The target is a putative structural protein from a viral metagenome, and the binder is an antibody Fv whose heavy and light chains are each numbered sequentially from their own first residue.

Target sequence: MDVVKKMIRRHEEYRETVYLDTEEIPTGGWGHAFHVGSKLPMDIWEQIFEYDFNLHADEFCKFKERFHLNTNAARDAALIDMMFCMGASRLRKFVKMITALVLEDYQTAADEILDSDFGRTHKNRAAELAGIMRTGKL

Starting design: VH: QVQLVQSGAEVKKPGASVKVSCKASGYTFTSYTLHWVRQAPGQGLEWMGETDFSGPHTTYNEKFKGKATMTRDTSTSTAYMELSSLRSEDTAVYYCTIEDDDTDALAYWGQGTLVTVSS VL: DIVMTQTPLSLSVTPGQPASISCRSSQSLGGLPEFIFLEWYLQKPGQSPKLLIYKVSNRASGVPDRFSGSGSGTDFTLKISRVEAEDVGVYYCFQDEYDPPTFGQGTKLEIK

A model of the two together, with the target as the first chain:
């Protein structure tokens, strides 16, 4: 059994990046196809979620330290949620919101969440996160 | 020392596709962002999009949505940009560039890849 | 999209003389001083762009101190106190606060 797995991994060559194979099927890892409608077990999706969450939580810790934020746990959760959606690079450039956060002006920070490209493309999500930002409560 | 080495010049016919590569060395692909910038002949610089190597995020300039597909392979420290349905106005030099964490600016640039689209 | 307007578009300078390039954004940039993502790049003939100035006024590594940047709000300036032959090229301002990030149209600097 282990010999078969080693042979397959050698033939399938690991690819960290999802790419289109010769039949235009999104493919990654050791030859795993991700075409539309693909299914994976929940425990694999949970591992993917944990990877993504930890990555963004680590980036949020750097973000909070870099800007010396005094946000509480609820406001941190809102920012981690935004980090998960747009990534660290985009969030770090959200100058008007960050300025408000540094000044502990959470009303202005919430308004900036709504008045942003994020707020316009994710209206319901942004409304929820802006509410959390305003109140400091989940 | 950070270096970005791009794939060589390409000549393509209208309707074809091209895939430009950008290989980074001397840098860890754990937490920085790679951008693509184009320059049409005799013209200025135009931002096309960015790929976050620390996560799954890619952001496109709306102008290039549907034209460009930006991907990465962190195991080889290589970014890719594929341009589809090429037209003559896609003739340009395409640069990859890496945002530096200390400056938050485009500090490292590839040598550029000329893509020429002609019938 | 935020429009970055550079003036002049072309500049011819006698060596040793100062030069000044203006960049105006269509919307105000910045909040706190360290968060004004306004940059200047130089593209020398036949070369890739190089970062000169970041966050309005900070010189990138290896950039001579004859280059300086200043400004706030919508108005930004790059100054060269004494132009040298190696300064020939096209200068671009760049904002990375509003999506999409945008370059100015460029200012070509030549030696008289």
């Amino acid at each position: 059994m282990d010999v078969v797995k080693k042979m397959i991994r050698r033939h399938e060559e690991y690819r960290e990046t999802v790419y289109l194979d010769t039949e235009e099927i999104p493919t990654g890892g050791w030859g795993h196809a991700f075409h539309v409608g693909s299914k994976l077990p929940m425990d694999i999706w949970e591992q993917i979620f944990e990877y993504d969450f930890n990555l963004h939580a680590d980036e949020f810790c750097k973000f909070k330290e870099r800007f010396h934020l005094n946000t509480n746990a609820a406001r941190d959760a809102a920012l981690i949620d935004m980090m998960f959606c747009m990534g660290a690079s985009r969030l770090r450039k959200f100058v008007k919101m960050i300025t408000a956060l540094v000044l502990e002006d959470y009303q202005t920070a919430a308004d900036e969440i709504l008045d942003s490209d994020f707020g316009r493309t994710h209206k319901n999500r942004a409304a929820e996160l802006a509410g959390i930002m305003r109140t400091g409560k989940l | 020392q950070v270096q970005l080495v791009q794939s060589g010049a390409e000549v393509k016919k209208p309707g074809a596709s091209v895939k430009v590569s950008c290989k980074a060395s001397g840098y860890t692909f754990t937490s920085y962002t790679l951008h693509w910038v184009r320059q049409a002949p005799g013209q200025g610089l135009e931002w096309m999009g960015e790929t976050d190597f620390s996560g799954p995020h890619t952001t496109y300039n709306e102008k290039f949505k549907g034209k460009a597909t930006m991907t990465r392979d962190t195991s080889t420290s290589t970014a890719y940009m594929e341009l589809s349905s090429l037209r003559s106005e896609d003739t340009a030099v395409y640069y990859c560039t890496i945002e530096d964490d200390d400056t938050d600016a485009l500090a490292y640039w590839g040598q550029g890849t000329l893509v020429t689209v002609s019938s | 999209d935020i429009v970055m307007t550079q003036t002049p578009l072309s500049l011819s300078v006698t060596p040793g003389q100062p030069a000044s390039i203006s960049c105006r954004s269509s919307q105000s940039l910045g909040g706190l001083p360290e968060f004004i993502f306004l940059e200047w790049y130089l593209q020398k003939p036949g070369q890739s762009p190089k970062l000169l100035i970041y966050k309005v006024s900070n010189r990138a590594s290896g950039v001579p101190d004859r280059f300086s940047g200043s400004g706030s709000g919508t108005d930004f300036t790059l100054k060269i106190s004494r132009v040298e032959a190696e300064d020939v090229g096209v200068y671009y301002c760049f904002q990375d606060e509003y999506d999409p990030p945008t370059f100015g149209q460029g200012t070509k600097l030549e030696i008289k």

All structures and outcomes in this document are computed: a structure prediction model judges binding, and no assay has measured it.

The first candidate carries the light-chain swap G30->M in CDR-L1. Glycine has no side chain, and in the working design G30 makes only slight contact with target V95. Against the target, the G30->M variant is predicted to perform worse than the working design, which stays unchanged. The model gives no dependable placement for M30, so its contacts cannot be read. One inference is that methionine's added bulk crowds a spot where glycine leaves room.

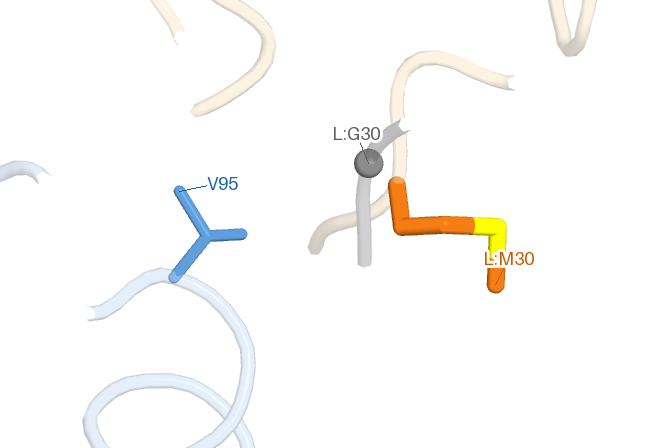
Close-up of light-chain G30->M near target V95, with the old side chain in gray, the new one in orange and target residues in blue. These views use one predicted model apiece and draw its polar contacts as dashes; the discussion ignores those that don't recur across predictions.

The next candidate changes light-chain L32->P, also in CDR-L1. L32 rests its nonpolar side chain against target V102. In this model, L32->P appears to leave the binder worse at binding the target, and L32 is kept. The new residue again lacks a reliable pose. Proline is smaller than leucine and stiffens the backbone, so a poorer fit against V102 is a plausible reason, though no contacts confirm it.

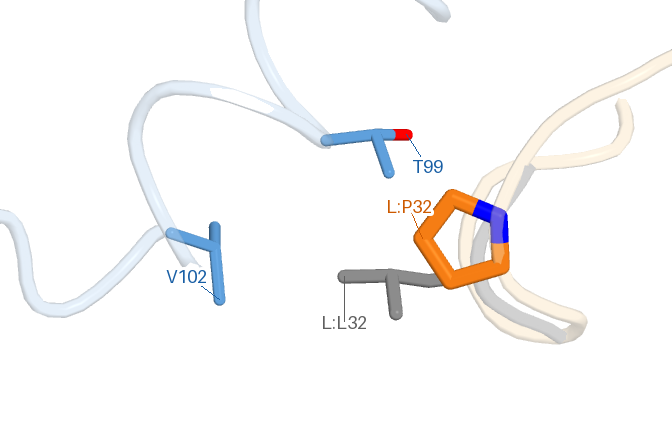
Close-up of light-chain L32->P, with target T99 and V102 drawn.

The heavy-chain swap T33->H falls in CDR-H1, where the small T33 sits against target S89. Predicted binding of the binder after T33->H is worse than that of the working design, so T33 remains. H33 has no position the model can be trusted on. Histidine is considerably larger than threonine, and may be too big for this place beside S89.

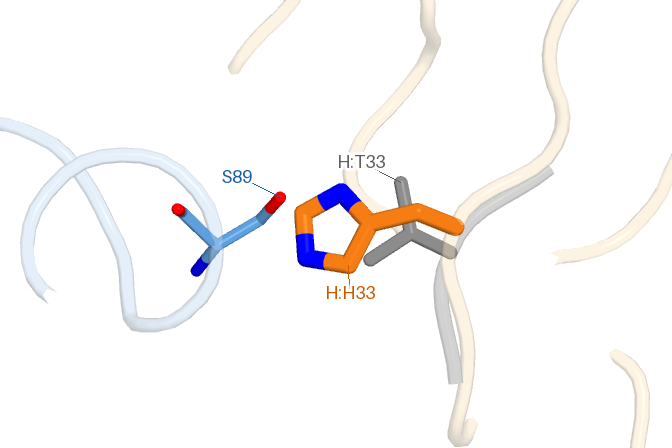
Close-up of heavy-chain T33->H, with target S89 drawn.

Two swaps come together in the next candidate: heavy-chain S54->Y in CDR-H2 and light-chain F35->Q in CDR-L1. S54 only grazes target L55, while F35 lies against F67, V95 and I98. Against the target, the S54->Y/F35->Q variant is predicted to perform far worse than the working design, and neither swap is carried forward. Neither new residue is placed with confidence. Polar glutamine probably suits the nonpolar surroundings of F35 poorly, but the pairing leaves the share of each swap unknown.

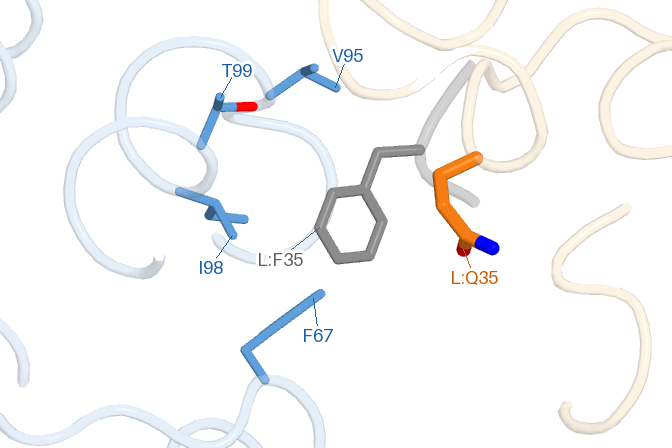
Close-up of light-chain F35->Q laid onto the earlier design's pose, with target F67, V95, I98 and T99 drawn.

Another pair follows, both in the light chain: F37->P in CDR-L1 and Y98->H in CDR-L3. F37 touches target K93 and V95, and Y98 hydrogen-bonds to K96. In this model, F37->P/Y98->H appears to leave the binder better at binding the target, and both swaps enter the working design. P37 still touches K93 and V95, whereas H98 gives up the K96 bond and comes only lightly near D117. Elsewhere, the backbone of heavy-chain D101 gains a hydrogen bond to R66, and heavy-chain E50 loses one to S89. These mixed changes do not explain the gain or divide it between the two swaps.

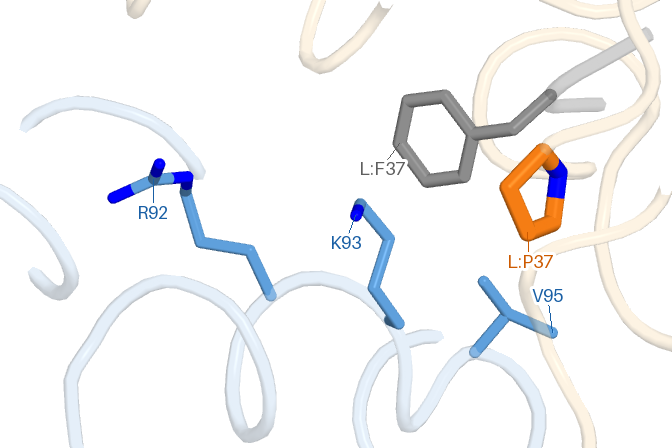
Close-up of light-chain F37->P, with target R92, K93 and V95 drawn.

Light-chain F35 is now changed alone, F35->I. In the working design its ring reaches F67, V95, I98, T99 and V102. Predicted binding of the binder after F35->I is on par with that of the working design, which keeps F35. I35 holds on to V95 and I98 but loses the other three, while light-chain L32 picks up contact with V102. Isoleucine is smaller but still nonpolar, which may be why the exchange costs so little.

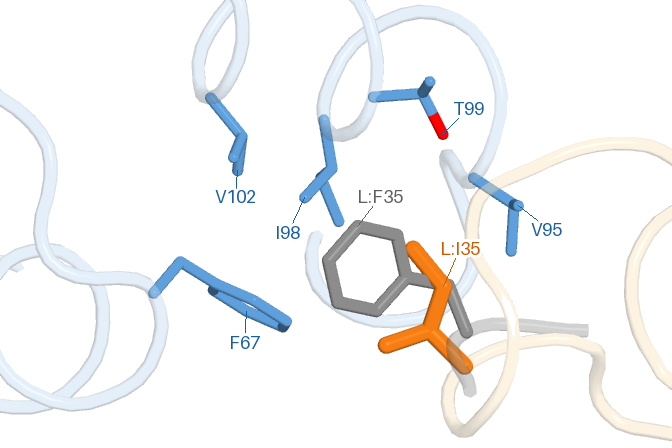
Close-up of light-chain F35->I, with target F67, V95, I98, T99 and V102 drawn.

In CDR-H3, the heavy-chain swap E99->D keeps the negative charge but shortens the side chain by one carbon. E99 hydrogen-bonds to target S89 and forms salt bridges with R92 and K93. Against the target, the E99->D variant is predicted to perform worse than the working design, and E99 stays. D99 retains the S89 bond but neither salt bridge. The likely reason is reach: aspartate is too short to serve all three partners.

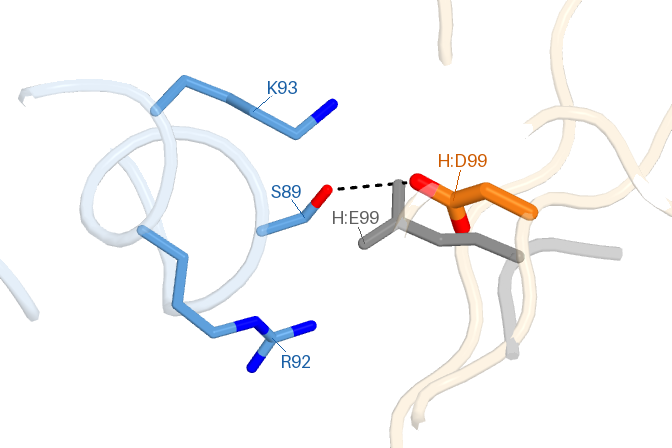
Close-up of heavy-chain E99->D, with target S89, R92 and K93 drawn.

The next candidate joins two heavy-chain swaps in CDR-H2, S54->V and P56->S. S54 lightly meets target L55, and P56 rests on H56. In this model, S54->V/P56->S appears to leave the binder worse at binding the target, so both original residues remain. The binder docks in a different pose, with V54 against F67 and S56 without a lasting contact. Serine offers less nonpolar surface than proline, which may weaken the hold at position 56, but the effects of the two swaps cannot be separated.

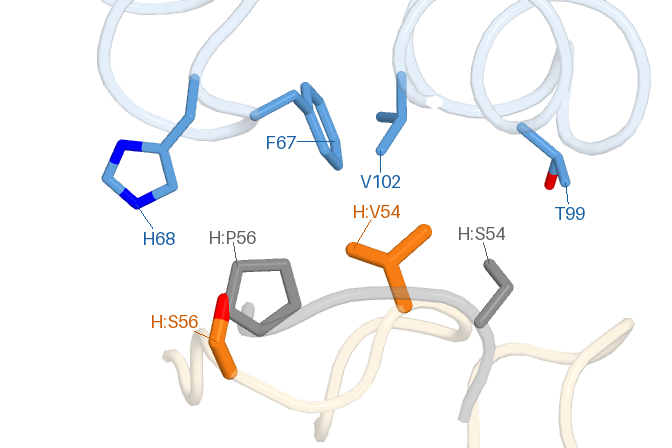
Close-up of heavy-chain S54->V/P56->S with the old binder laid onto the new pose, and target F67, H68, T99 and V102 drawn.

Heavy-chain E99 is tried again, this time as E99->I, which removes the charge that bridges to target R92 and K93 and the hydrogen bond to S89. Predicted binding of the binder after E99->I is worse than that of the working design, and E99 is retained. I99 finds no stable partner on the target. Heavy-chain E50 regains a hydrogen bond to S89 but loses its salt bridge with R90. A nonpolar side chain cannot pair with the basic residues here, which probably accounts for the loss.

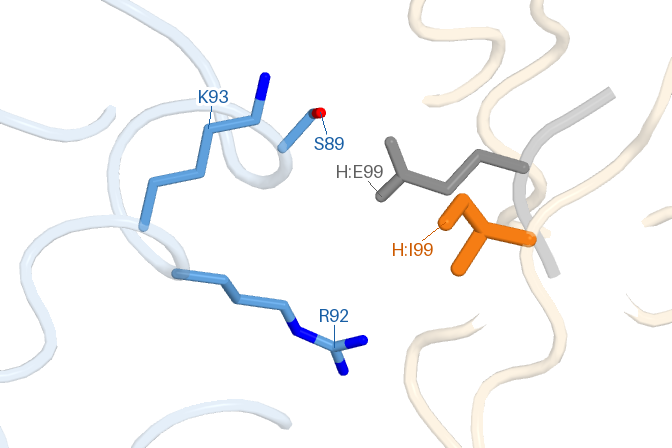
Close-up of heavy-chain E99->I, with target S89, R92 and K93 drawn.

In CDR-L3, the light-chain swap E97->Y replaces an acidic residue that lies against target V95. Against the target, the E97->Y variant is predicted to perform worse than the working design, which keeps E97. Y97 still meets V95, but contacts in the heavy chain disappear: T33 with S89, the E99 salt bridge with R92, and D104 with K93. The bulkier tyrosine may nudge the binder away from these partners.

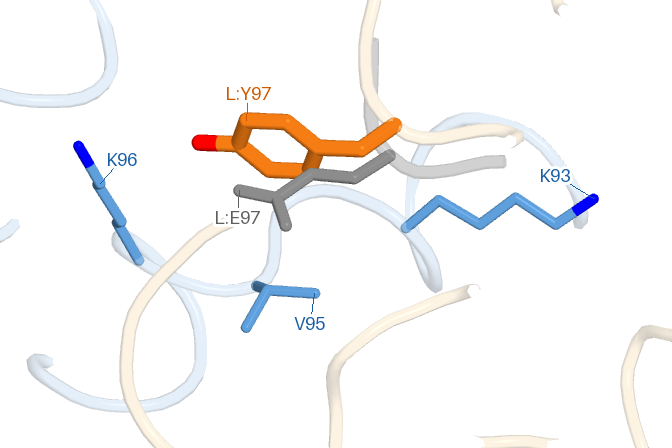
Close-up of light-chain E97->Y, with target K93, V95 and K96 drawn.

Two positions along CDR-L3 is the light-chain swap D99->I. D99 forms a salt bridge with target R90, yet its negative charge also sits close to that of D117, to which its backbone hydrogen-bonds. In this model, D99->I appears to leave the binder better at binding the target, and I99 joins the working design. It lies against R90 and keeps the backbone bond to D117. Relief from the repulsion between two acids may outweigh the lost salt bridge.

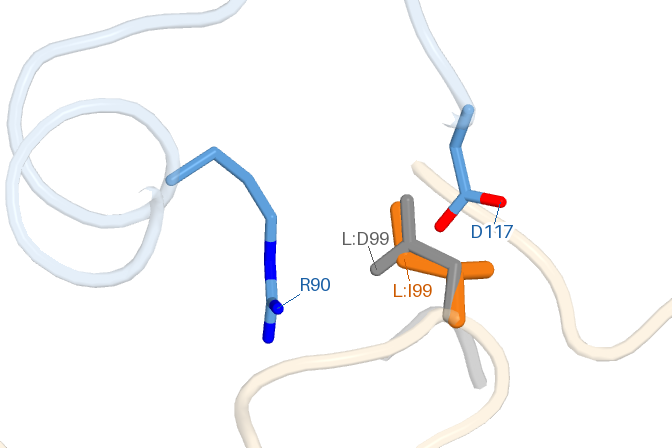
Close-up of light-chain D99->I, with target R90 and D117 drawn.

The heavy-chain swap P56->M returns to CDR-H2, where P56 now has no steady contact with the target. Predicted binding of the binder after P56->M is better than that of the working design, and M56 is carried forward. The new side chain touches D52, H56 and F84, while heavy-chain E50 loses some contact with R90. Methionine is long, flexible and nonpolar, so it can plausibly cover surface that proline leaves bare.

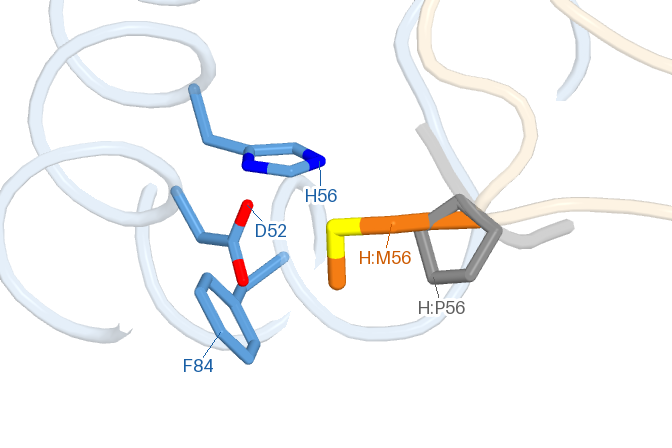
Close-up of heavy-chain P56->M, with target D52, H56 and F84 drawn.

Also in CDR-H2, the heavy-chain swap S54->T adds a single methyl group to a residue that has no steady target contact. Against the target, the S54->T variant is predicted to perform far worse than the working design, and S54 stays. T54 now touches F67, but neighboring H57 loses its hydrogen bond to the backbone of F84. Even this small increase in bulk may disturb how the loop sits.

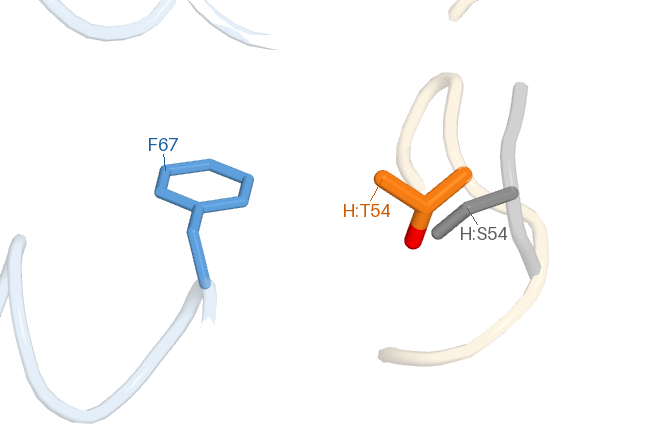
Close-up of heavy-chain S54->T with the old binder laid onto the new pose, and target F67 drawn.

In CDR-H3, the heavy-chain swap D101->E lengthens an acidic side chain whose backbone hydrogen-bonds to target R66. In this model, D101->E appears to leave the binder no better or worse at binding the target, and D101 is kept. The backbone bond survives, although E101 brings its negative charge near that of E59. Since the listed bond does not depend on the side chain, a neutral result is reasonable.

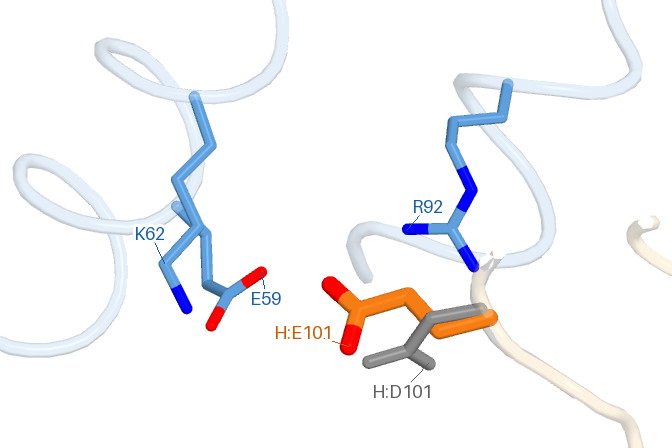
Close-up of heavy-chain D101->E, with target E59, K62 and R92 drawn.

The light-chain swap P37->F restores the starting residue in CDR-L1 while H98 and the other accepted swaps stay in place. P37 lies against target V95. Predicted binding of the binder after P37->F is far worse than that of the working design, so P37 remains. F37 touches both K93 and V95, and heavy-chain F53 gains A88, but the backbone of light-chain D96 loses its hydrogen bond to R90. Contact counts alone do not explain the drop; proline's stiffer backbone may help shape the loop.

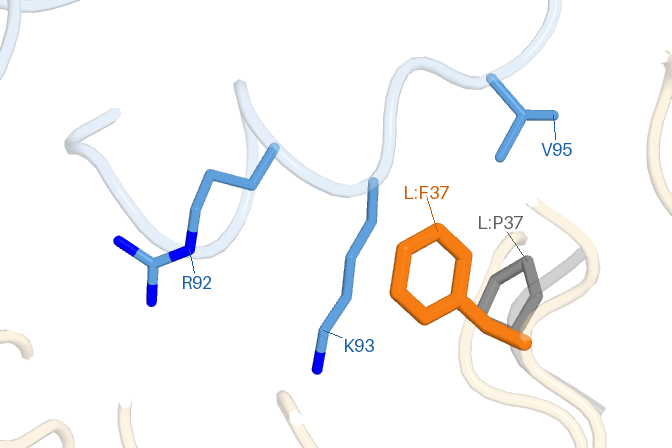
Close-up of light-chain P37->F, with target R92, K93 and V95 drawn.

One more candidate pairs the heavy-chain swaps M56->R and E99->D. M56 covers D52, H56 and F84, while E99 hydrogen-bonds to S89 and bridges to R92 and K93. Against the target, the M56->R/E99->D variant is predicted to perform worse than the working design, and neither swap is adopted. R56 reaches only F84, D99 loses R92 but keeps S89 and K93, and heavy-chain H57 drops its bond to H56. The shorter acid again reaches fewer partners, though the pair does not show how much each swap costs.

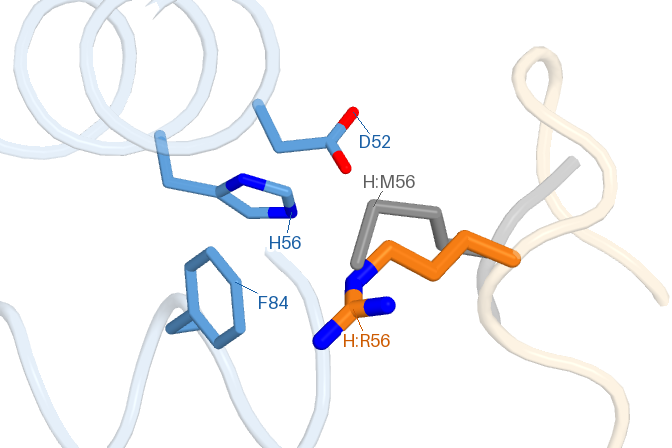
Close-up of heavy-chain M56->R, with target D52, H56 and F84 drawn.

The overall best is therefore the working design with heavy-chain P56->M and light-chain F37->P, Y98->H and D99->I. It is predicted to bind far better than the starting design, with moderate confidence in its modelled interface.

Final design: VH: QVQLVQSGAEVKKPGASVKVSCKASGYTFTSYTLHWVRQAPGQGLEWMGETDFSGMHTTYNEKFKGKATMTRDTSTSTAYMELSSLRSEDTAVYYCTIEDDDTDALAYWGQGTLVTVSS VL: DIVMTQTPLSLSVTPGQPASISCRSSQSLGGLPEFIPLEWYLQKPGQSPKLLIYKVSNRASGVPDRFSGSGSGTDFTLKISRVEAEDVGVYYCFQDEHIPPTFGQGTKLEIK

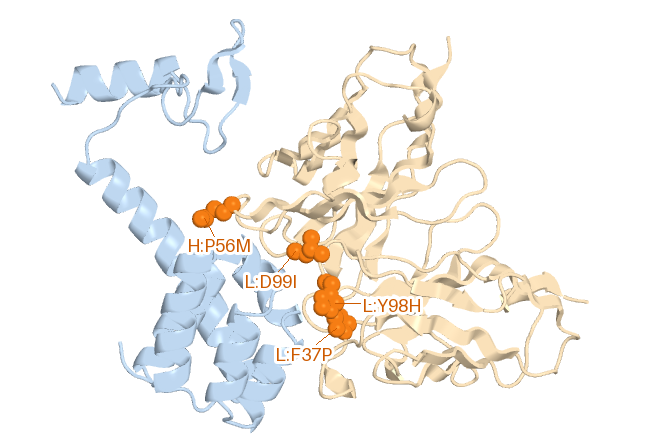
The whole final complex, with the target in pale blue, the binder in pale orange and the side chains that differ from the start as orange spheres.

For this target, the predictions favor acidic heavy-chain CDR-H3 residues facing a basic patch. E99 bridges to R92 and K93 and is best left as glutamate: aspartate and isoleucine each fare worse alone. D104 bridges to R66 and R92 in the final model, but is never varied. D101 tolerates glutamate.

In CDR-H2, position 56 favors a long, nonpolar side chain over D52, H56 and F84. Serine and arginine there appear only in losing pairs, so their own effects remain uncertain. Position 54 favors small serine; threonine alone is far worse, and tyrosine and valine also fail, though each alongside another swap.

The light chain favors a nonpolar residue at 35, where phenylalanine and isoleucine are equivalent; glutamine is doubtful, having been tested only in a pair. Proline is strongly favored at 37 in the later design, while the separate value of H98 is unknown. At 99, the predictions favor isoleucine against R90 over an acid close to D117. They also favor keeping light-chain G30, L32 and E97 and heavy-chain T33 over the single replacement tried at each. The main things to avoid are added bulk at heavy-chain 54, a shortened or uncharged residue at heavy-chain 99, and negative charge beside D117.